The starting design is an antibody Fv set against a DUF4325 domain-containing protein from Lachnospiraceae.

Target sequence: MVNIEIRIDVPDNVSIVAGPGPGRDAYKRNKHVIDIDCMNIISFPAHVNRIIGSFFTGFFEELRKNMTPGEIKEHFAFEESMQCYESAMQAFNKYIADNE

Starting heavy and light chains: VH: QVQLQHSGGGLEQPGGSLRISCAASGFTYKYYRTSWVRQAPGKGLQWVSTISEESGNPHYADSVRGRFTVSRDTSKNMVYLQMNSLRVEDTALYYCVKIYPGKQFWGQGTLVTVSS VL: DIQMTQSPATLSVSPGETVTLSCRASQSVGYHLAWYRHKAGQAPMILVSGANNLASGAPARFSGSGYGTEFTLTITSLQSEDFAVYYCLQKDNYTRTFGQGTKVEVK

The two are predicted to dock like this:
């Protein structure tokens, strides 16, 4: 099984991750690792408490040019052990539903 | 159990046309891509084209763009490669590859021969 | 399209040896590099994806490394089924390019 680990860098003083700008920046920093032939496992640092869906609007902006929301849903997952797992899953699922 | 069945290969003259196809059985994934990869006699592997099952978005190698068209029929779980303006260098064994995140399924290939 | 160059073109070795195969891209592809083994009469088998991630079902004797433009595949303790042709594949964007292949043959 080939899983790609995508570790999102978040400043130590930021506990709520939101906004298309930070999303686009995170994509740019990870573009060279993301592999659409593989499962991409996203993780956020332990100090992050909440993820807002607008982050994913920016993060997936470039990929959405050639991938449907359904394809994105099948190519990305989240590290189940991370502190903000439930928040990330909730925000991601809402992002996917809103863009279907 | 996933099985990929090729059809439509054969002999054609330069300038002619041929359509090859790839049928999948036991393949239940919804959001995947299908690639065509070919190997000419005595040569290496060459990527030809990819199509997304969900969107139908195609991508092509430069060497075939404008001559080949990849398409799919989602109701029959079929992918097609329409090859027009065939050239001798298109002679190859053509593989169908189904790509789902973390999984790849290769067909056995179908031979296309282009000669005068 | 991005050009991929493999070296050596042919490698003559004995079973049990450790070998390293090289692949160079004409421009950076990040980690978007896969390795395949292709034995005559069989479909190609993916060995490594993401430059250094062993594919499911690939033998543990295979390992990949590299980033950007230069990549290697290492095979420790060559087995009889490893005498085959090896390809690198770049997949940095929605297009794909195979290298020309390295033939690994018995000495």
């Amino acid at each position: 099984m080939v899983n790609i680990e995508i570790r999102i860098d978040v400043p130590d003083n930021v506990s709520i991750v939101a906004g298309p700008g930070p999303g686009r920046d995170a994509y740019k920093r990870n573009k060279h690792v993301i592999d659409i032939d593989c499962m991409n496992i996203i993780s956020f640092p332990a100090h992050v408490n909440r993820i807002i869906g607008s982050f994913f609007t920016g993060f997936f902006e470039e990929l959405r040019k050639n991938m449907t929301p359904g394809e994105i849903k099948e190519h990305f997952a989240f590290e189940e052990s991370m502190q903000c797992y439930e928040s990330a899953m909730q925000a991601f699922n809402k992002y996917i539903a809103d863009n279907e | 159990q996933v099985q990929l069945q090729h059809s439509g290969g054969g002999l054609e003259q330069p300038g002619g046309s041929l359509r090859i196809s790839c049928a999948a059985s036991g393949f239940t994934y919804k959001y995947y891509r299908t690639s065509w990869v070919r190997q000419a006699p005595g040569k290496g592997l060459q990527w030809v084209s990819t199509i997304s099952e969900e969107s139908g978005n195609p991508h092509y190698a430069d060497s075939v763009r404008g001559r080949f068209t990849v398409s799919r029929d989602t109701s029959k779980n079929m992918v097609y490669l329409q090859m027009n303006s065939l050239r001798v260098e298109d002679t190859a064994l053509y593989y169908c590859v189904k790509i789902y995140p973390g999984k790849q399924f290769w067909g056995q290939g179908t031979l296309v021969t282009v000669s005068s | 399209d991005i050009q991929m160059t493999q070296s050596p073109a042919t490698l003559s070795v004995s079973p049990g040896e450790t070998v390293t195969l090289s692949c160079r891209a004409s421009q950076s592809v990040g980690y978007h590099l896969a390795w395949y083994r292709h034995k005559a009469g069989q479909a190609p088998m993916i060995l490594v994806s993401g430059a250094n991630n062993l594919a499911s079902g690939a033998p543990a004797r295979f390992s990949g490394s590299g980033y950007g433009t230069e990549f290697t595949l290492t095979i420790t303790s060559l087995q009889s089924e490893d005498f085959a042709v090896y390809y690198c594949l770049q997949k940095d964007n929605y297009t794909r390019t195979f290298g020309q292949g390295t033939k690994v043959e018995v000495k």

Numbering runs sequentially along each chain. Both chains meet the target's I34–M39 stretch, which includes the acidic D35 and D37. The heavy chain also lies along the target helix bearing E71, E74 and H75, while the light chain reaches target K31–V33 and the N-terminus. Every structure and binding outcome here is predicted, not measured. Each mutant is made from, and compared with, the best design so far, called the template.

Problem: Light Y31 rests against target H32 and V33, with a backbone hydrogen bond to H32, while light G50 only grazes target I4 and D35. What does light Y31W/G50L do?

Solution: The modelled interaction gets much weaker, and no reliable pose emerges. The larger side chains may crowd the interface, but neither can be blamed separately.

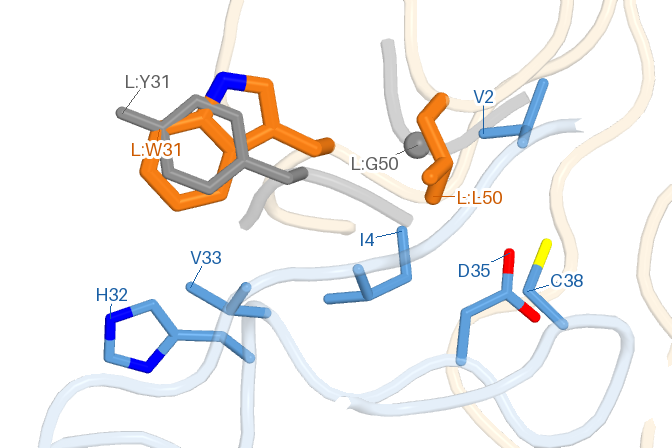
Light Y31W/G50L near target I4, H32, V33 and D35, with old side chains gray, new ones orange and target residues blue. Dashes in these pictures mark polar contacts in a single prediction; a bond that most other predictions lack is treated as absent in the text.

Problem: Heavy Y31 lies against target G70, E71 and E74. Heavy R33 forms a salt bridge with target D37 and hydrogen bonds to H75 and the I36 backbone. How does heavy Y31F/R33K fare?

Solution: Predicted affinity falls sharply, leaving the binding position uncertain. Lysine keeps the charge but may not reproduce arginine's spread of hydrogen bonds; losing the tyrosine hydroxyl could also matter.

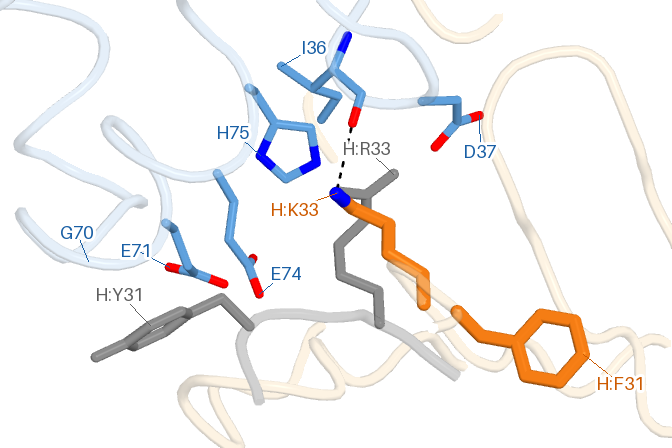
Heavy Y31F/R33K with target I36, D37, E71, E74 and H75.

Problem: What if heavy Y31A alone trims the ring that covers target G70, E71 and E74?

Solution: It ranks far worse, with no dependable pose. Alanine is probably too short to cover this patch of helix.

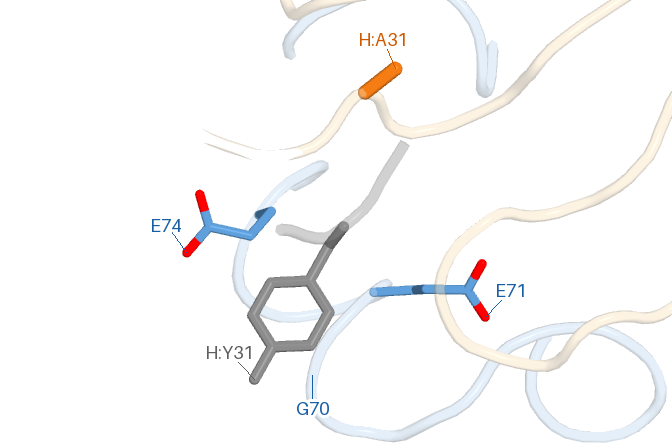
Heavy Y31A laid onto the template's pose, beside target G70, E71 and E74.

Problem: Light S49 touches target V2, and light R96 pairs with target D37. What follows from light S49W/R96N?

Solution: The pair is predicted to weaken binding, and the complex cannot be placed with confidence. Either the lost charge or tryptophan's bulk could be responsible.

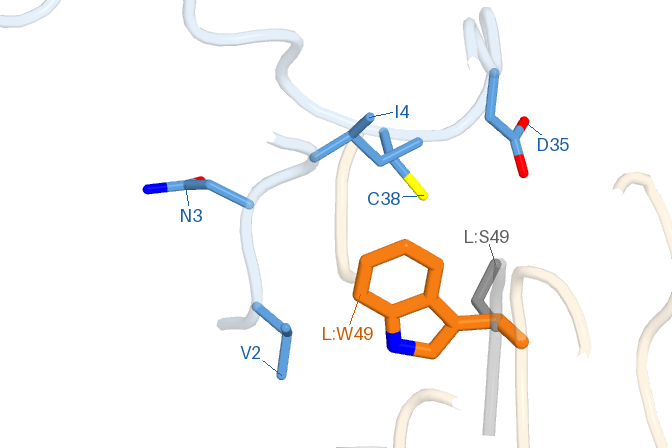
Light S49W near target V2, N3 and I4.

Problem: Heavy R33 engages target I36, D37 and H75, and light Y94 sits against target I36 and N66. How does heavy R33S with light Y94R compare?

Solution: This mutant ranks far worse and yields no trustworthy pose. Both residues flanking target I36 change together, so their effects cannot be separated.

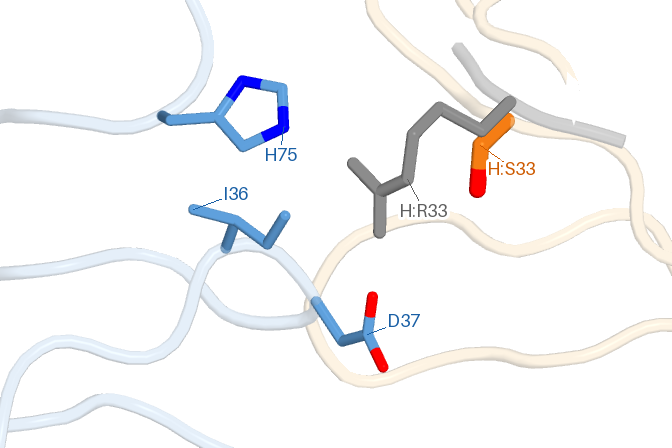
Heavy R33S laid onto the template's pose, with target I36, D37 and H75.

Problem: What does heavy Y31R do where tyrosine meets target G70, E71 and E74?

Solution: Predicted affinity rises, and this becomes the template. Arginine keeps those contacts and adds a salt bridge to target E74; elsewhere, heavy N57 gains a hydrogen bond to target N66. Arginine apparently supplies the reach that alanine lacks, plus a charge suited to this acidic helix.

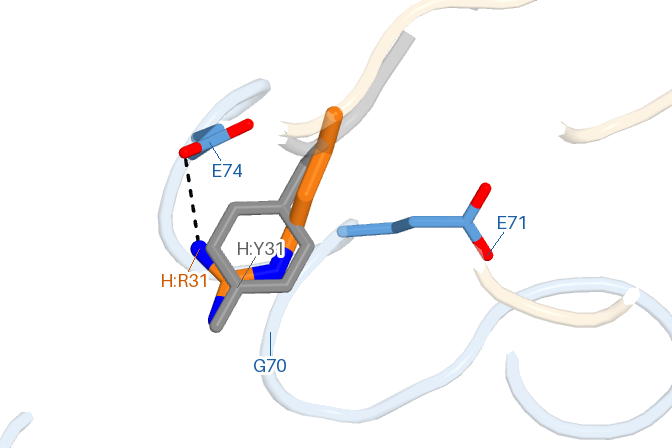
Heavy Y31R against target G70, E71 and E74.

Problem: Heavy Y100 now leans on target E74, and light R96 still pairs with target D37. What happens with heavy Y100L and light R96L?

Solution: The modelled interaction gets far weaker, with no credible pose. Leucine offers neither acid a polar partner, a plausible cost at either site.

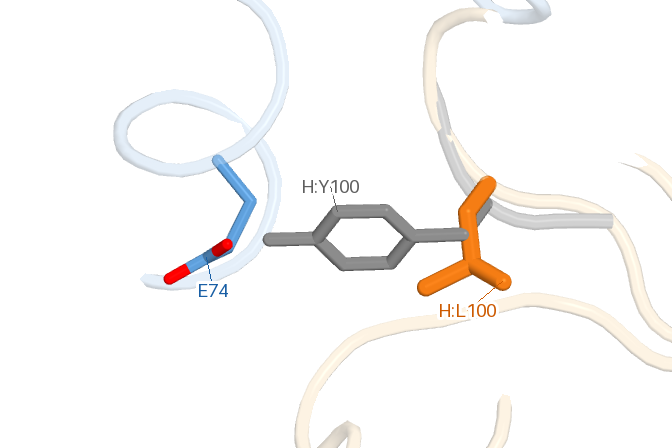
Heavy Y100L beside target E74.

Problem: How does heavy Y100H, another replacement for the ring against target E74, fare alone?

Solution: Predicted affinity is about the same, so the template stays. Histidine keeps the contact and hydrogen bonds to E74, suggesting that either polar ring can serve.

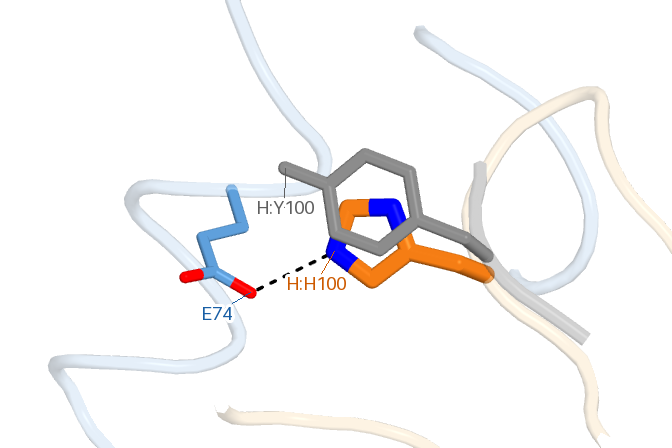
Heavy Y100H beside target E74.

Problem: Heavy N57 hydrogen bonds to target N66. What is the effect of heavy N57I?

Solution: It is predicted to strengthen binding and is carried forward. Isoleucine nestles against N66, while heavy E54 trades a close approach of like charges for packing against target E71. Nonpolar contact may be worth more here than the hydrogen bond.

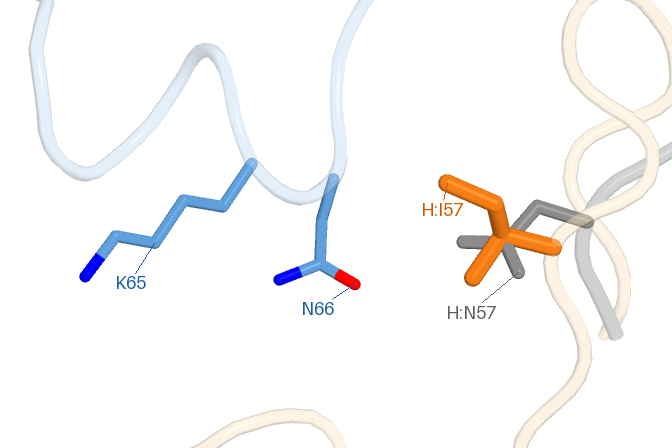
Heavy N57I near target K65 and N66.

Problem: Light V29 has no lasting target contact, while light K91 forms salt bridges with target D35 and D37. Where does light V29I/K91H rank?

Solution: It ranks better and becomes the template. Light I29 also makes no lasting contact. Light H91 hydrogen bonds to and rests against target D35, which light H32 now touches too. Light S49 gains contact with target V2, and heavy E54 loses its packing against target E71. A closer fit around D35 may outweigh the lost salt bridges, though V29I could contribute indirectly.

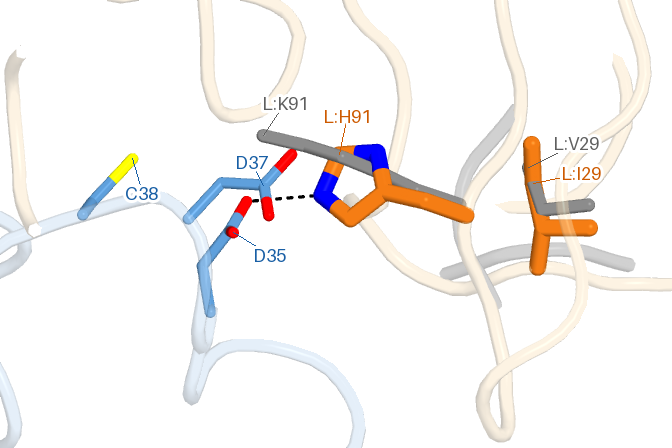
Light V29I/K91H, with target D35, D37 and C38.

Problem: Heavy P101 fits against target C38, M39 and H75. What does heavy P101L do?

Solution: Predicted affinity falls. Leucine keeps those contacts, reaches target M1 and makes a backbone hydrogen bond to target D37. However, heavy R33 loses its bond to the target I36 backbone, and light H32 leaves target D35. Proline may hold the loop in a shape that suits its neighbours.

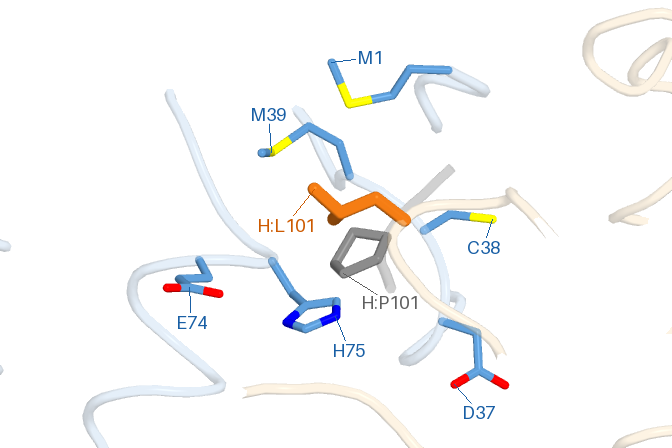
Heavy P101L among target M1, D37, C38, M39 and H75.

Problem: Heavy R33 holds target I36 and D37. What happens with heavy R33S by itself?

Solution: The modelled interaction gets much weaker, and no convincing pose remains. This isolates the arginine's importance: serine presumably lacks the length and charge to engage both residues.

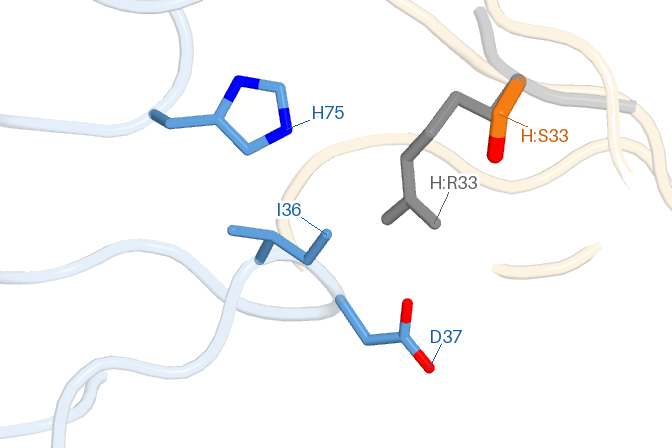
Heavy R33S laid onto the template's pose, near target I36, D37 and H75.

Problem: Heavy E54 hydrogen bonds to target T68 and sits near the like-charged E71, while heavy Y100 touches target E74. How does heavy E54D/Y100H fare?

Solution: It ranks better, and both changes enter the template. Heavy D54 keeps the T68 bond and settles against E71, though the like charges remain close. Heavy H100 adds a hydrogen bond to E74, while heavy I99 loses touch with target D37. Y100H alone made little difference earlier, hinting that the shorter acid helps, but E54D is not tested alone.

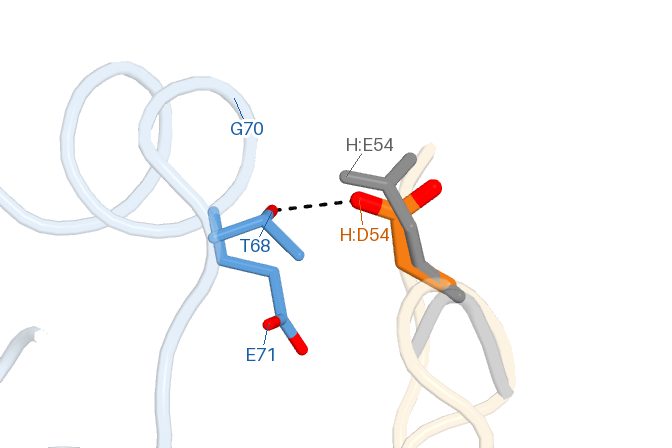
Heavy E54D near target T68, G70 and E71.

Problem: Heavy P101 still meets target C38, M39 and H75. What does heavy P101L do in this template?

Solution: It is predicted to weaken binding greatly. Leucine again reaches target M1 and bonds to the D37 backbone, but drops C38, and light H91 stops pressing against target D35. As before, added contacts seem not to compensate for a disturbed fit nearby.

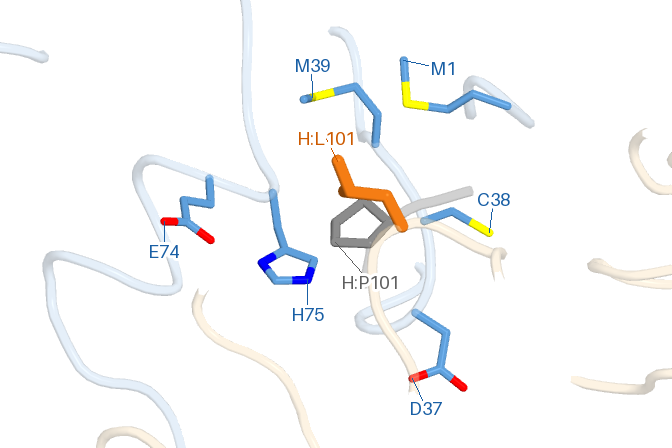
Heavy P101L with target M1, D37, C38, M39 and H75.

Problem: Heavy R31 lies along target G70, E71 and E74, forming a salt bridge with E74, and light H91 bonds to target D35. What if heavy R31Y and light H91K restore the starting residues?

Solution: Predicted affinity falls steeply. Lysine regains salt bridges to target D35 and D37, but light H32 loses D35. Tyrosine touches only G70 and E74, without a salt bridge, and heavy H100 loses E74. Looser contact at either acidic site could explain the drop.

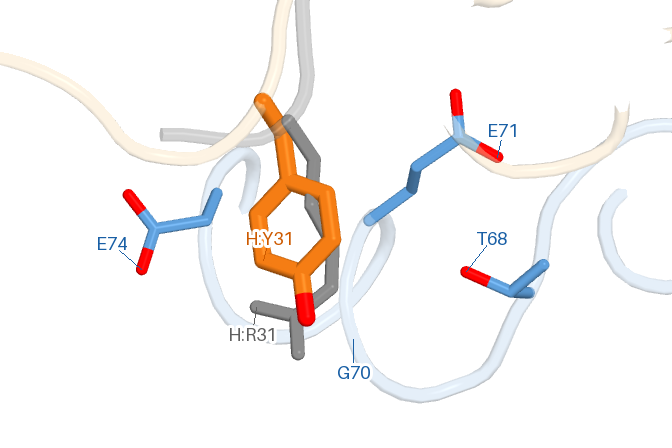
Heavy R31Y near target G70, E71 and E74.

Problem: Heavy D54 contacts target T68 and E71, and light H91 rests against target D35. How does heavy D54E with light H91K compare?

Solution: It ranks far worse. Glutamate keeps T68 but leaves E71, and lysine again pairs with target D35 and D37. Light H32 loses D35, and heavy R31 and H100 each give up some contact with target E74. Both mutants restoring lysine fare poorly, which points to light 91 without isolating it.

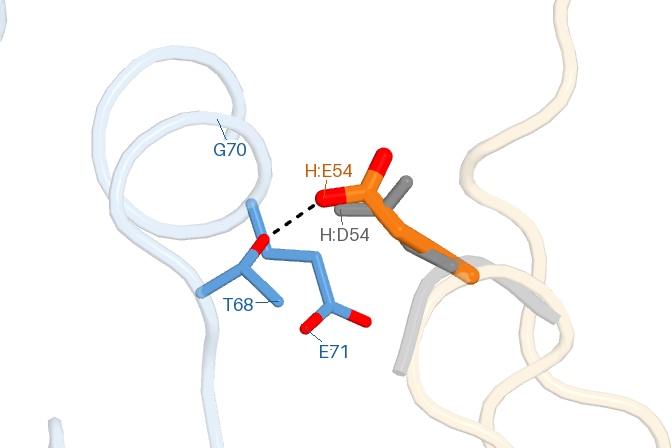
Heavy D54E near target T68, G70 and E71.

The best design carries heavy Y31R/E54D/N57I/Y100H and light V29I/K91H. It has a confidently modelled interface and ranks far better than the start.

Final sequences: VH: QVQLQHSGGGLEQPGGSLRISCAASGFTYKRYRTSWVRQAPGKGLQWVSTISEDSGIPHYADSVRGRFTVSRDTSKNMVYLQMNSLRVEDTALYYCVKIHPGKQFWGQGTLVTVSS VL: DIQMTQSPATLSVSPGETVTLSCRASQSIGYHLAWYRHKAGQAPMILVSGANNLASGAPARFSGSGYGTEFTLTITSLQSEDFAVYYCLQHDNYTRTFGQGTKVEVK

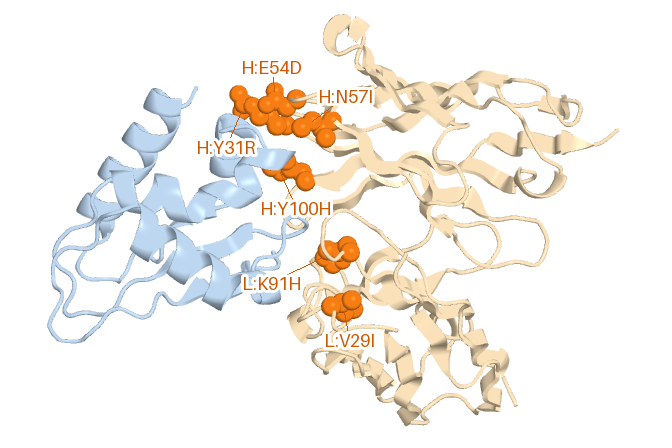
The final complex, with the target pale blue, the binder pale orange and side chains that differ from the start as orange spheres.

The predictions favor a binder that serves two acidic patches. At the target's D35–D37 loop, they favor arginine at heavy 33 and proline at heavy 101, beside target C38, M39 and H75. Arginine at light 96, paired with target D37, and histidine at light 91, against target D35, also look suitable, though both are tested only alongside other changes. Along the helix, they favor arginine at heavy 31 and a polar ring at heavy 100 for target E74. Nearby, isoleucine at heavy 57 suits target N66, and aspartate at heavy 54 may suit target T68.

They disfavor small side chains at heavy 31 or 33 and leucine at heavy 101. Less certainly, they disfavor added bulk at light 31, 49 and 50, and nonpolar replacements facing the acids. Extra contacts or salt bridges do not by themselves raise predicted affinity; the surrounding fit appears to matter too.